# A nanobody against an FAD/NAD(P)-binding domain protein

The target is an oxidoreductase FAD/NAD(P)-binding domain-containing protein from Cryobacterium sp. TMS1-20-1.

Target sequence: MFTENARTSPRVVLIAAGIGVAPIRSLLETVSFAPGHATVLLRSHSVGDTYLVDELTDLCRLRGAQLRVIAGKRPKGVSTWLPADAAKAGITLKKIVPELTSSDIYICGPRPWTDAVVRDARSGGVPKKQIHYERFDW

Starting nanobody, numbered sequentially along the chain: QVQLQESGGGLVQPGGSLRLSCAASGSTVSGNSVGWYRQAPGKQREPVAISFISGFVFYAEPVKGRFTISRDNAQNKVYLQMNSLKPEDTAVYYCWLRDEATGRKSWGQGTQVTVSS

Structure prediction before any mutation:
């Protein structure tokens, strides 16, 4: 699982989809950051349909992390990790988290989706060593 | 033909609030992505808040926690509630709609918001 040993910055961005929410929630319990230096992004298929949202909301409030839920159906073929309409409007990970390049990014979700998040982060200028991910191969 | 008419702009002191309204005609708010962009003097037009038809709501980082976008589908309107206003929020605010069926983007004429003591 993820460890603090690979950490390179005081800011963190935690990004999850599907069953990847549970590992990200566990990381949020243990990862070190000052209040205001953590952002949690949850990808779900629809509003109000996100597993563990209430628990994560409470944990983010207690730890001073920002929680953002990104709802919407995932496009077939996985050309983007964001909802298609947001991607077409030019919304990127960098626009959602402007401090992205000064953050360690932790990603957990299905392989095609995780690969798309990594591509977006790299296009936003994030070095490979700041990107930490686990994906489910199938 | 889609027309968007903004209202609710004006002069307000720092820390104050304004509510912008956008009335749409020629298309529906309920079926489309809608939102607000702004353009400050000498800067490019930038997205402020967008309510995507997918259910995703985007807020630009400088306004997150202070601004709230909402829809009134019955009245075919989009609102932007702006709280804790700062001088750097001074800009022309534009209503925006993307027709999901055609991909065509429509803009309002803009409403001036000035935050100054």
């Amino acid at each position: 699982m993820f460890t603090e040993n690979a950490r390179t910055s005081p800011r963190v961005v935690l990004i999850a989809a599907g069953i990847g929410v549970a590992p990200i929630r566990s990381l949020l319990e243990t990862v070190s950051f000052a209040p205001g230096h953590a952002t949690v992004l949850l990808r779900s298929h629809s509003v109000g349909d996100t597993y563990l949202v209430d628990e994560l909301t409470d944990l983010c409030r207690l730890r001073g992390a920002q929680l953002r839920v990104i709802a919407g159906k995932r496009p077939k073929g996985v050309s983007t990790w964001l909802p298609a309409d947001a991607a077409k409007a030019g919304i990127t990970l960098k626009k959602i988290v402007p401090e992205l390049t000064s953050s360690d990014i932790y990603i957990c979700g299905p392989r095609p989706w995780t690969d798309a998040v990594v591509r977006d982060a790299r296009s936003g200028g994030v070095p490979k060593k700041q990107i930490h991910y686990e994906r489910f191969d199938w | 033909q889609v027309q968007l008419q903004e209202s609710g702009g004006g002069l307000v002191q720092p820390g104050g609030s304004l509510r912008l309204s956008c009335a749409a005609s020629g298309s529906t708010v309920s079926g489309n992505s809608v939102g607000w962009y702004r353009q400050a003097p000498g800067k490019q037009r930038e997205p402020v808040a967008i309510s995507f038809i997918s259910g995703f709501v985007f807020y630009a980082e400088p306004v997150k926690g202070r601004f709230t976008i909402s829809r009134d589908n019955a009245q075919n309107k989009v609102y932007l509630q702006m709280n804790s206003l700062k001088p750097e929020d001074t800009a022309v605010y534009y209503c925006w709609l993307r027709d999901e069926a055609t991909g065509r983007k429509s803009w309002g004429q803009g409403t001036q918001v000035t935050v100054s003591s």

All structures and effects on binding here are a model's best guesses, computed rather than measured.

## Mutant 1

Q: Should I prioritize Ala101Arg when choosing which binders to make?

A: There is no particular reason to, as predicted binding is about the same. Neither alanine nor arginine at this CDR3 position makes steady contact with the target, so the added charge apparently finds no partner. The starting design remains the incumbent.

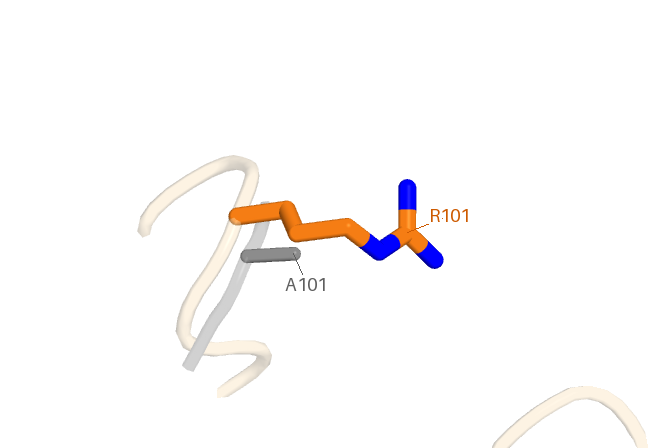
Ala101Arg, with the old side chain gray and the new one orange; target residues, blue in these close-ups, are too distant to appear. The close-ups each come from a single predicted structure, whose polar contacts are dashed; some don't hold up in repeat predictions, and the text doesn't count them.

## Mutant 2

Q: Is predicted binding worse or better with Phe52His?

A: Far worse, and the change is dropped. In CDR2, Phe52 rests against the target's Asp85, Ala86 and Ala89, all helical, and Ile91 in a loop. With histidine, the model cannot place the binder reliably. A smaller, more polar ring probably suits this largely nonpolar patch poorly.

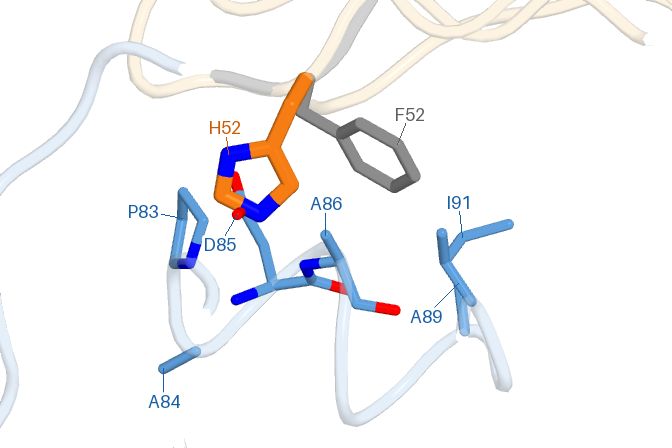
Phe52His overlaid on the incumbent's pose, near target Asp85, Ala86, Ala89 and Ile91.

## Mutant 3

Q: Were the binder to carry Ser33Tyr, how would it fare relative to the incumbent?

A: Far worse, by prediction, so serine stays. This CDR1 residue only grazes the target's Asp85, and the mutant has no dependable binding pose. Tyrosine may be too bulky to fit beside the target's helix.

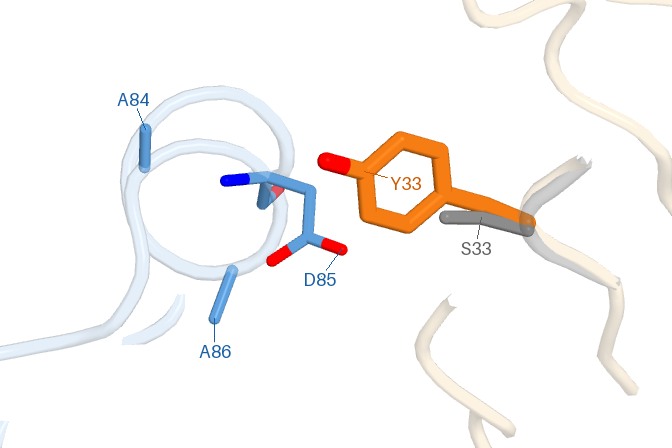
Ser33Tyr superimposed on the incumbent's pose, beside target Ala84, Asp85 and Ala86.

## Mutant 4

Q: Is the predicted effect of Ser54Thr on affinity positive, negative, or null?

A: Negative, so it is not kept. Ser54 in CDR2 lies against the target's Pro83 and hydrogen-bonds to Asp85 through both backbone and side chain. Threonine retains a hydroxyl, yet the mutant's placement becomes uncertain. Its extra methyl may crowd the site or turn the hydroxyl away.

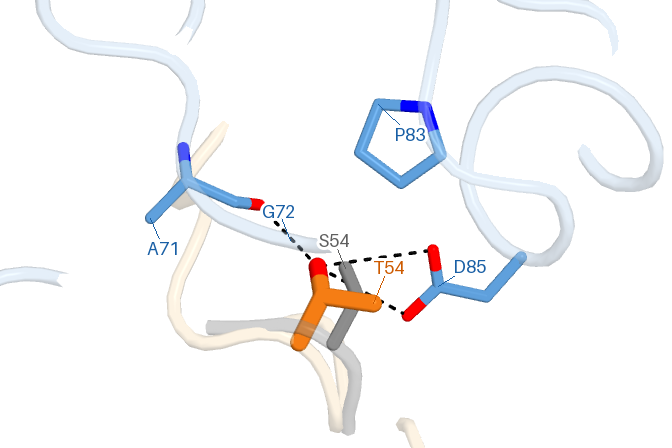
Ser54Thr with target Ala71, Gly72, Pro83 and Asp85.

## Mutant 5

Q: What happens to affinity when Phe52Val, Ser54Thr and Gly55Glu are introduced together?

A: Predicted affinity falls sharply, and all three are discarded. No reliable pose emerges. These CDR2 changes remove the ring covering the target's helix, disturb the serine bonded to its Asp85, and put a charge where glycine just brushes its Val47 and Ala71. Ser54Thr is unfavorable alone, but the shares of the other two cannot be separated.

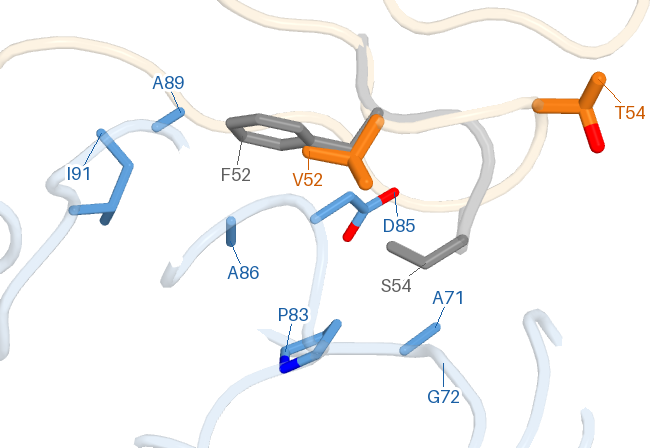
Phe52Val and Ser54Thr overlaid on the incumbent's pose, near target Pro83, Asp85, Ala89 and Ile91.

## Mutant 6

Q: Could you check whether Ser54Arg gives the target a stronger partner than the incumbent?

A: It gives a much weaker one in the prediction, so Ser54 stays. Arginine could in principle pair with the target's Asp85, but the model finds no convincing arrangement. Together with the threonine result, this suggests a tight spot that needs a small hydrogen-bonding side chain.

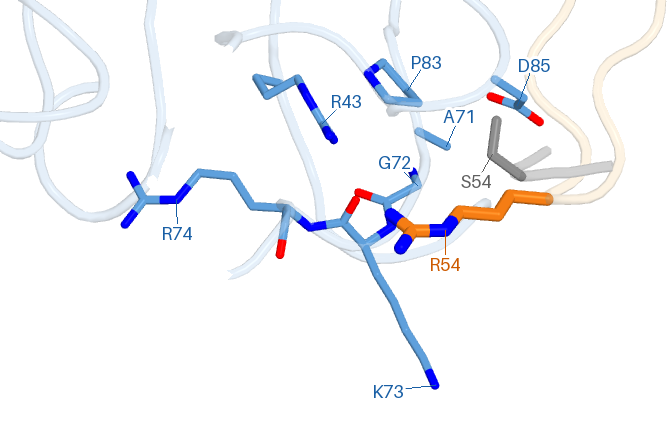
Ser54Arg superimposed on the incumbent's pose, among target residues including Arg43, Arg74, Pro83 and Asp85.

## Mutant 7

Q: Does Lys105Glu deserve priority when choosing what to make?

A: Yes, predicted binding rises, and this mutant becomes the incumbent. Neither residue at this CDR3 position touches the target steadily, so contacts do not explain the gain. Reversing the charge might ease long-range repulsion from the target's Lys88.

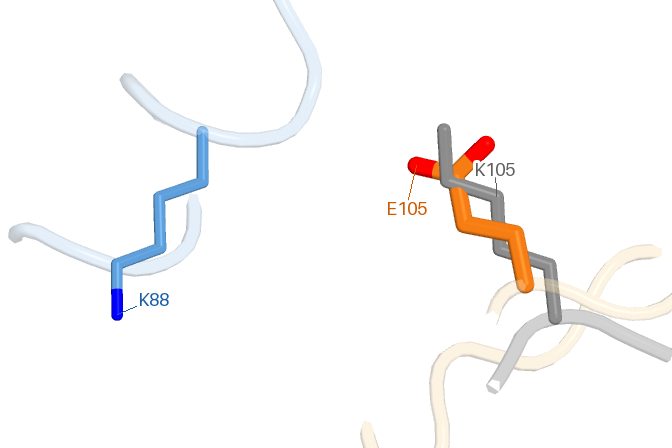
Lys105Glu with target Lys88.

## Mutant 8

Q: With Arg98Pro, is binding expected to be worse or better?

A: Far worse, so arginine is retained. Arg98 in CDR3 sits near the target's Lys88, a pairing of like charges that might seem worth removing. Yet proline leaves the complex without a trustworthy pose. It may distort the loop's backbone, or arginine may offer something that outweighs the repulsion.

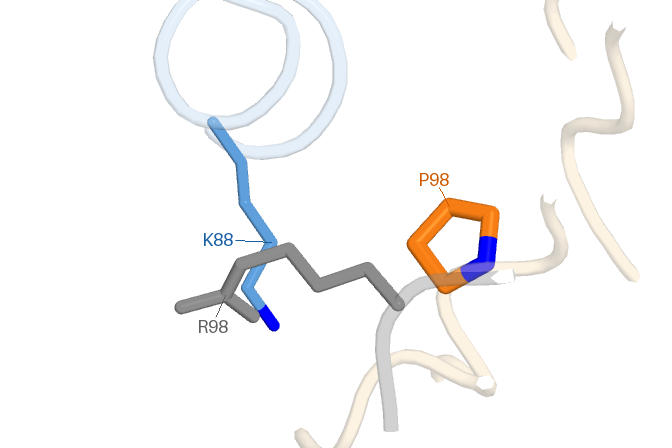
Arg98Pro with target Lys88.

## Mutant 9

Q: How would a binder carrying Ile53Lys, Val57Ile and Ala101Arg compare with the incumbent?

A: It is predicted to bind better, and all three changes carry forward. In CDR2, Lys53 keeps the backbone hydrogen bond that isoleucine makes to the target's Asp85. Positions 57 and 101 still lack steady contacts, while the binder's Arg98 gains a hydrogen bond to the backbone of Asp85.

A lysine near that acidic residue could be helpful, though no salt bridge appears. Ala101Arg is neutral alone in the starting design, but no single change can be credited here.

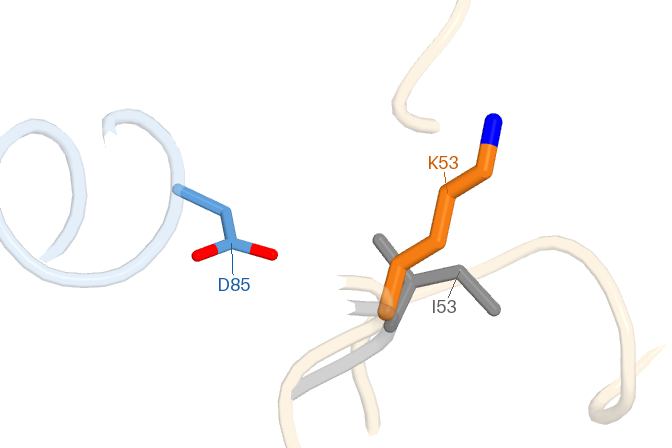
Ile53Lys with target Asp85.

## Mutant 10

Q: Does Glu100Thr have a positive, negative, or null effect on predicted affinity?

A: Strongly negative, and it is set aside. Glu100 in CDR3 lies close to the target's similarly charged Asp85, so a neutral residue might look safer. Instead, the model can no longer settle on a pose. That contact does not explain the loss; glutamate may help shape the loop or balance nearby positive charges.

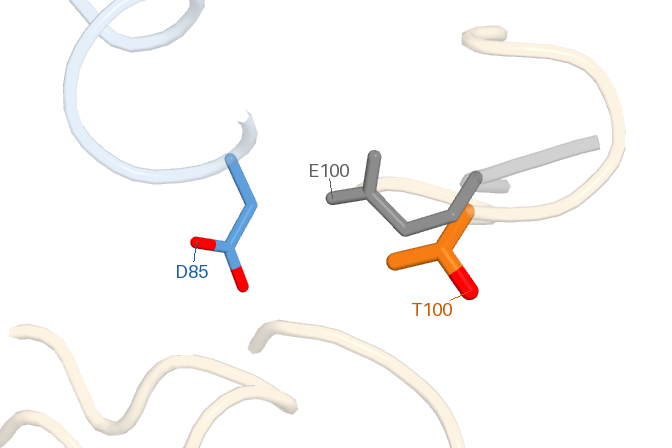
Glu100Thr with target Asp85.

## Mutant 11

Q: What becomes of affinity when Ile50Tyr is introduced?

A: Predicted affinity rises, making this the new incumbent. Isoleucine at this CDR2 position hardly reaches the target's Ile91, whereas tyrosine packs against both Ile91 and Ala89. The longer aromatic side chain probably covers more of the patch that Phe52 uses.

Elsewhere, the binder's Phe56 gains contact with target Ile96, and Ile57 forms a backbone hydrogen bond to target Arg68. The framework residue Lys64 stops packing against that arginine.

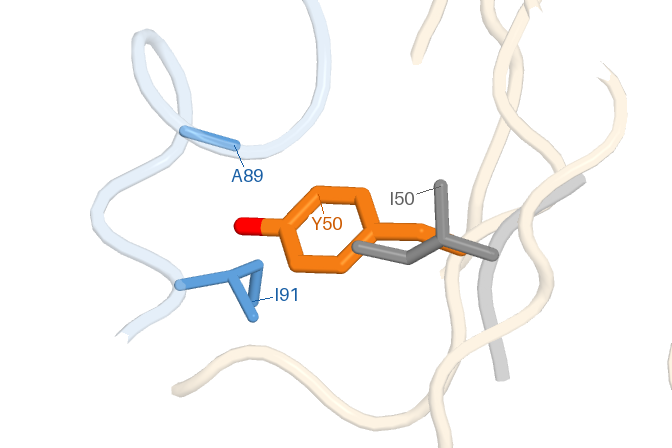
Ile50Tyr with target Ala89 and Ile91.

## Mutant 12

Q: Would Phe58Ala give the target a stronger partner than the incumbent?

A: No, the model expects a far weaker one, so Phe58 stays. Its CDR2 ring lies against the target's Ile91 and Lys95. With alanine, the binder adopts a different pose in which position 58 only skims target Glu29, Leu59 and Leu62. The ring likely helps anchor the binder at its original site.

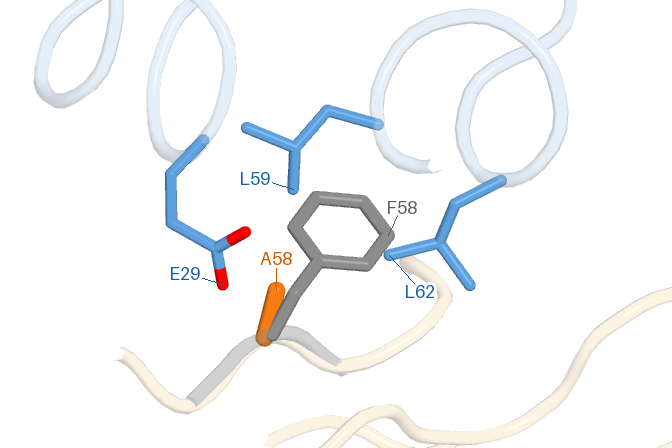
Phe58Ala, with the incumbent overlaid on the mutant's pose, near target Glu29, Leu59 and Leu62.

## Mutant 13

Q: Should Ile57Trp move up my list of binders to make?

A: Yes, computed binding improves, and it joins the incumbent. Tryptophan preserves this CDR2 position's backbone hydrogen bond to Arg68, on a target strand, and adds packing against the same residue. A broad indole ring is a good match for arginine's long chain and flat, charged tip, which may account for the gain. The binder's Phe56 also picks up contact with target Leu82.

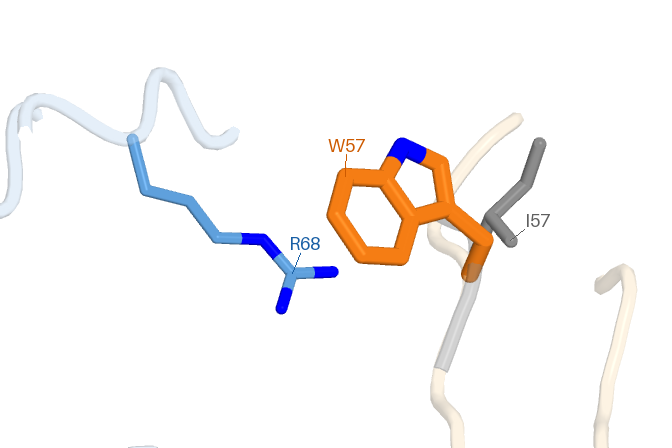
Ile57Trp with target Arg68.

## Mutant 14

Q: Is modelled binding worse or better with Phe52Arg?

A: Much worse, and phenylalanine is kept. Arginine offers a charge to the target's Asp85 but gives up the ring lying across Ala86, Ala89 and Ile91, and no credible pose results. As histidine and the valine-containing mutant also fare badly, this position seems to need both bulk and nonpolar character.

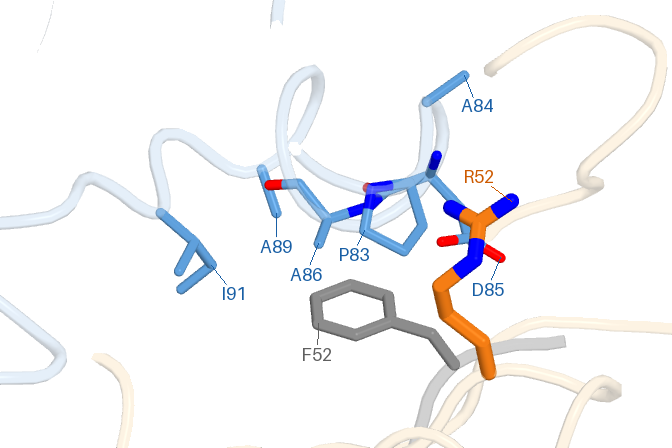
Phe52Arg laid over the incumbent's pose, near target Asp85, Ala86, Ala89 and Ile91.

## Mutant 15

Q: If the binder carried Phe58Ile, how would it fare against the incumbent?

A: The prediction is far worse, so the change is dropped. Isoleucine is still hydrophobic, but without the ring against the target's Ile91 and Lys95, the binder's position is uncertain. Taken with the alanine result, this suggests that phenylalanine's reach and flat shape matter.

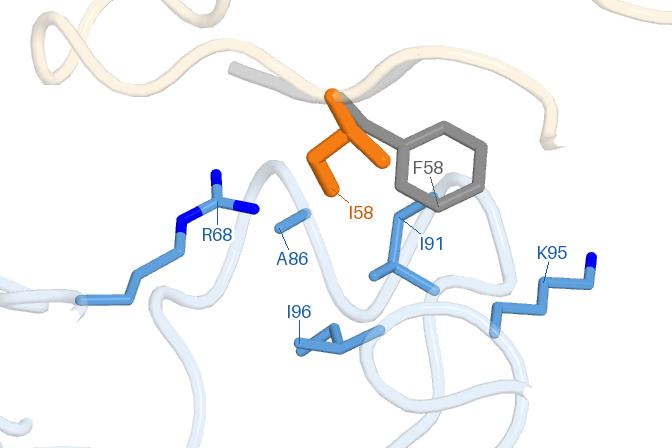
Phe58Ile overlaid on the incumbent's pose, near target Ile91, Lys95 and Ile96.

## Mutant 16

Q: Is the expected effect of Arg98His on affinity positive, negative, or null?

A: Negative, so the incumbent stands. Here Arg98 hydrogen-bonds to the backbone of target Asp85 and packs against Lys88. Histidine makes no lasting contact, and a salt bridge from the binder's Glu100 to Lys88 disappears too. Like proline, it probably lacks the reach to tie CDR3 to the helix.

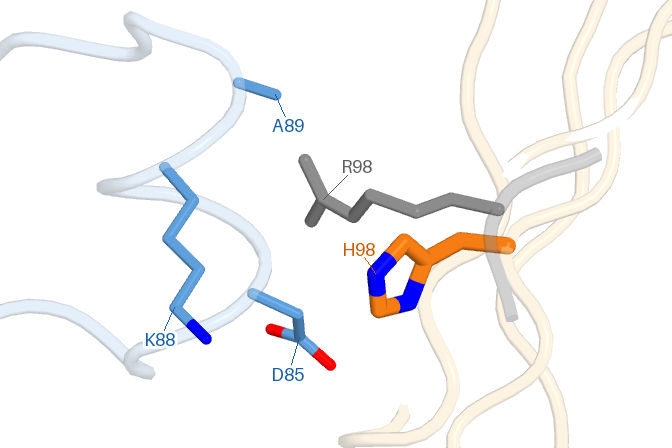
Arg98His with target Asp85, Lys88 and Ala89.

## What the target wants

The best design is mutant 13, which carries Ile50Tyr, Ile53Lys, Val57Trp, Ala101Arg and Lys105Glu relative to the start. It is predicted to bind far better than the starting design, with a confidently modelled interface.

Final sequence: QVQLQESGGGLVQPGGSLRLSCAASGSTVSGNSVGWYRQAPGKQREPVAYSFKSGFWFYAEPVKGRFTISRDNAQNKVYLQMNSLKPEDTAVYYCWLRDERTGRESWGQGTQVTVSS

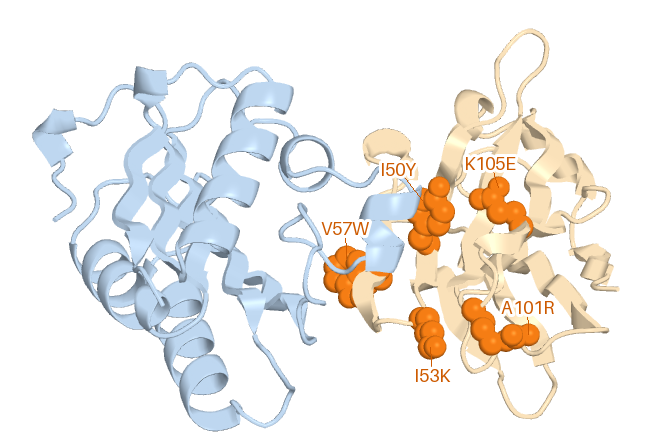
The final complex, with the target pale blue, the binder pale orange and side chains that differ from the start as orange spheres.

The predictions favor an aromatic CDR2. The binder's Tyr50, Phe52 and Phe58 converge on target Ile91, with the first two also covering Ala89. Phe56, never varied, spans a patch including target Ile70, Leu82 and Ile96, while Trp57 lies against target Arg68.

For polar contacts, they favor a small serine at binder position 54, which joins the backbone of position 53 in bonding to target Asp85. In CDR3 they favor Arg98, which reaches Asp85 and Lys88, and Glu100, which pairs with Lys88 in the final model. Glutamate is preferred to lysine at 105, despite making no steady contact.

The predictions argue against smaller or more polar replacements for Phe52, smaller ones for Phe58, and added bulk at Ser33 or Ser54. They also discourage replacing Arg98 or Glu100 merely because a like charge lies nearby.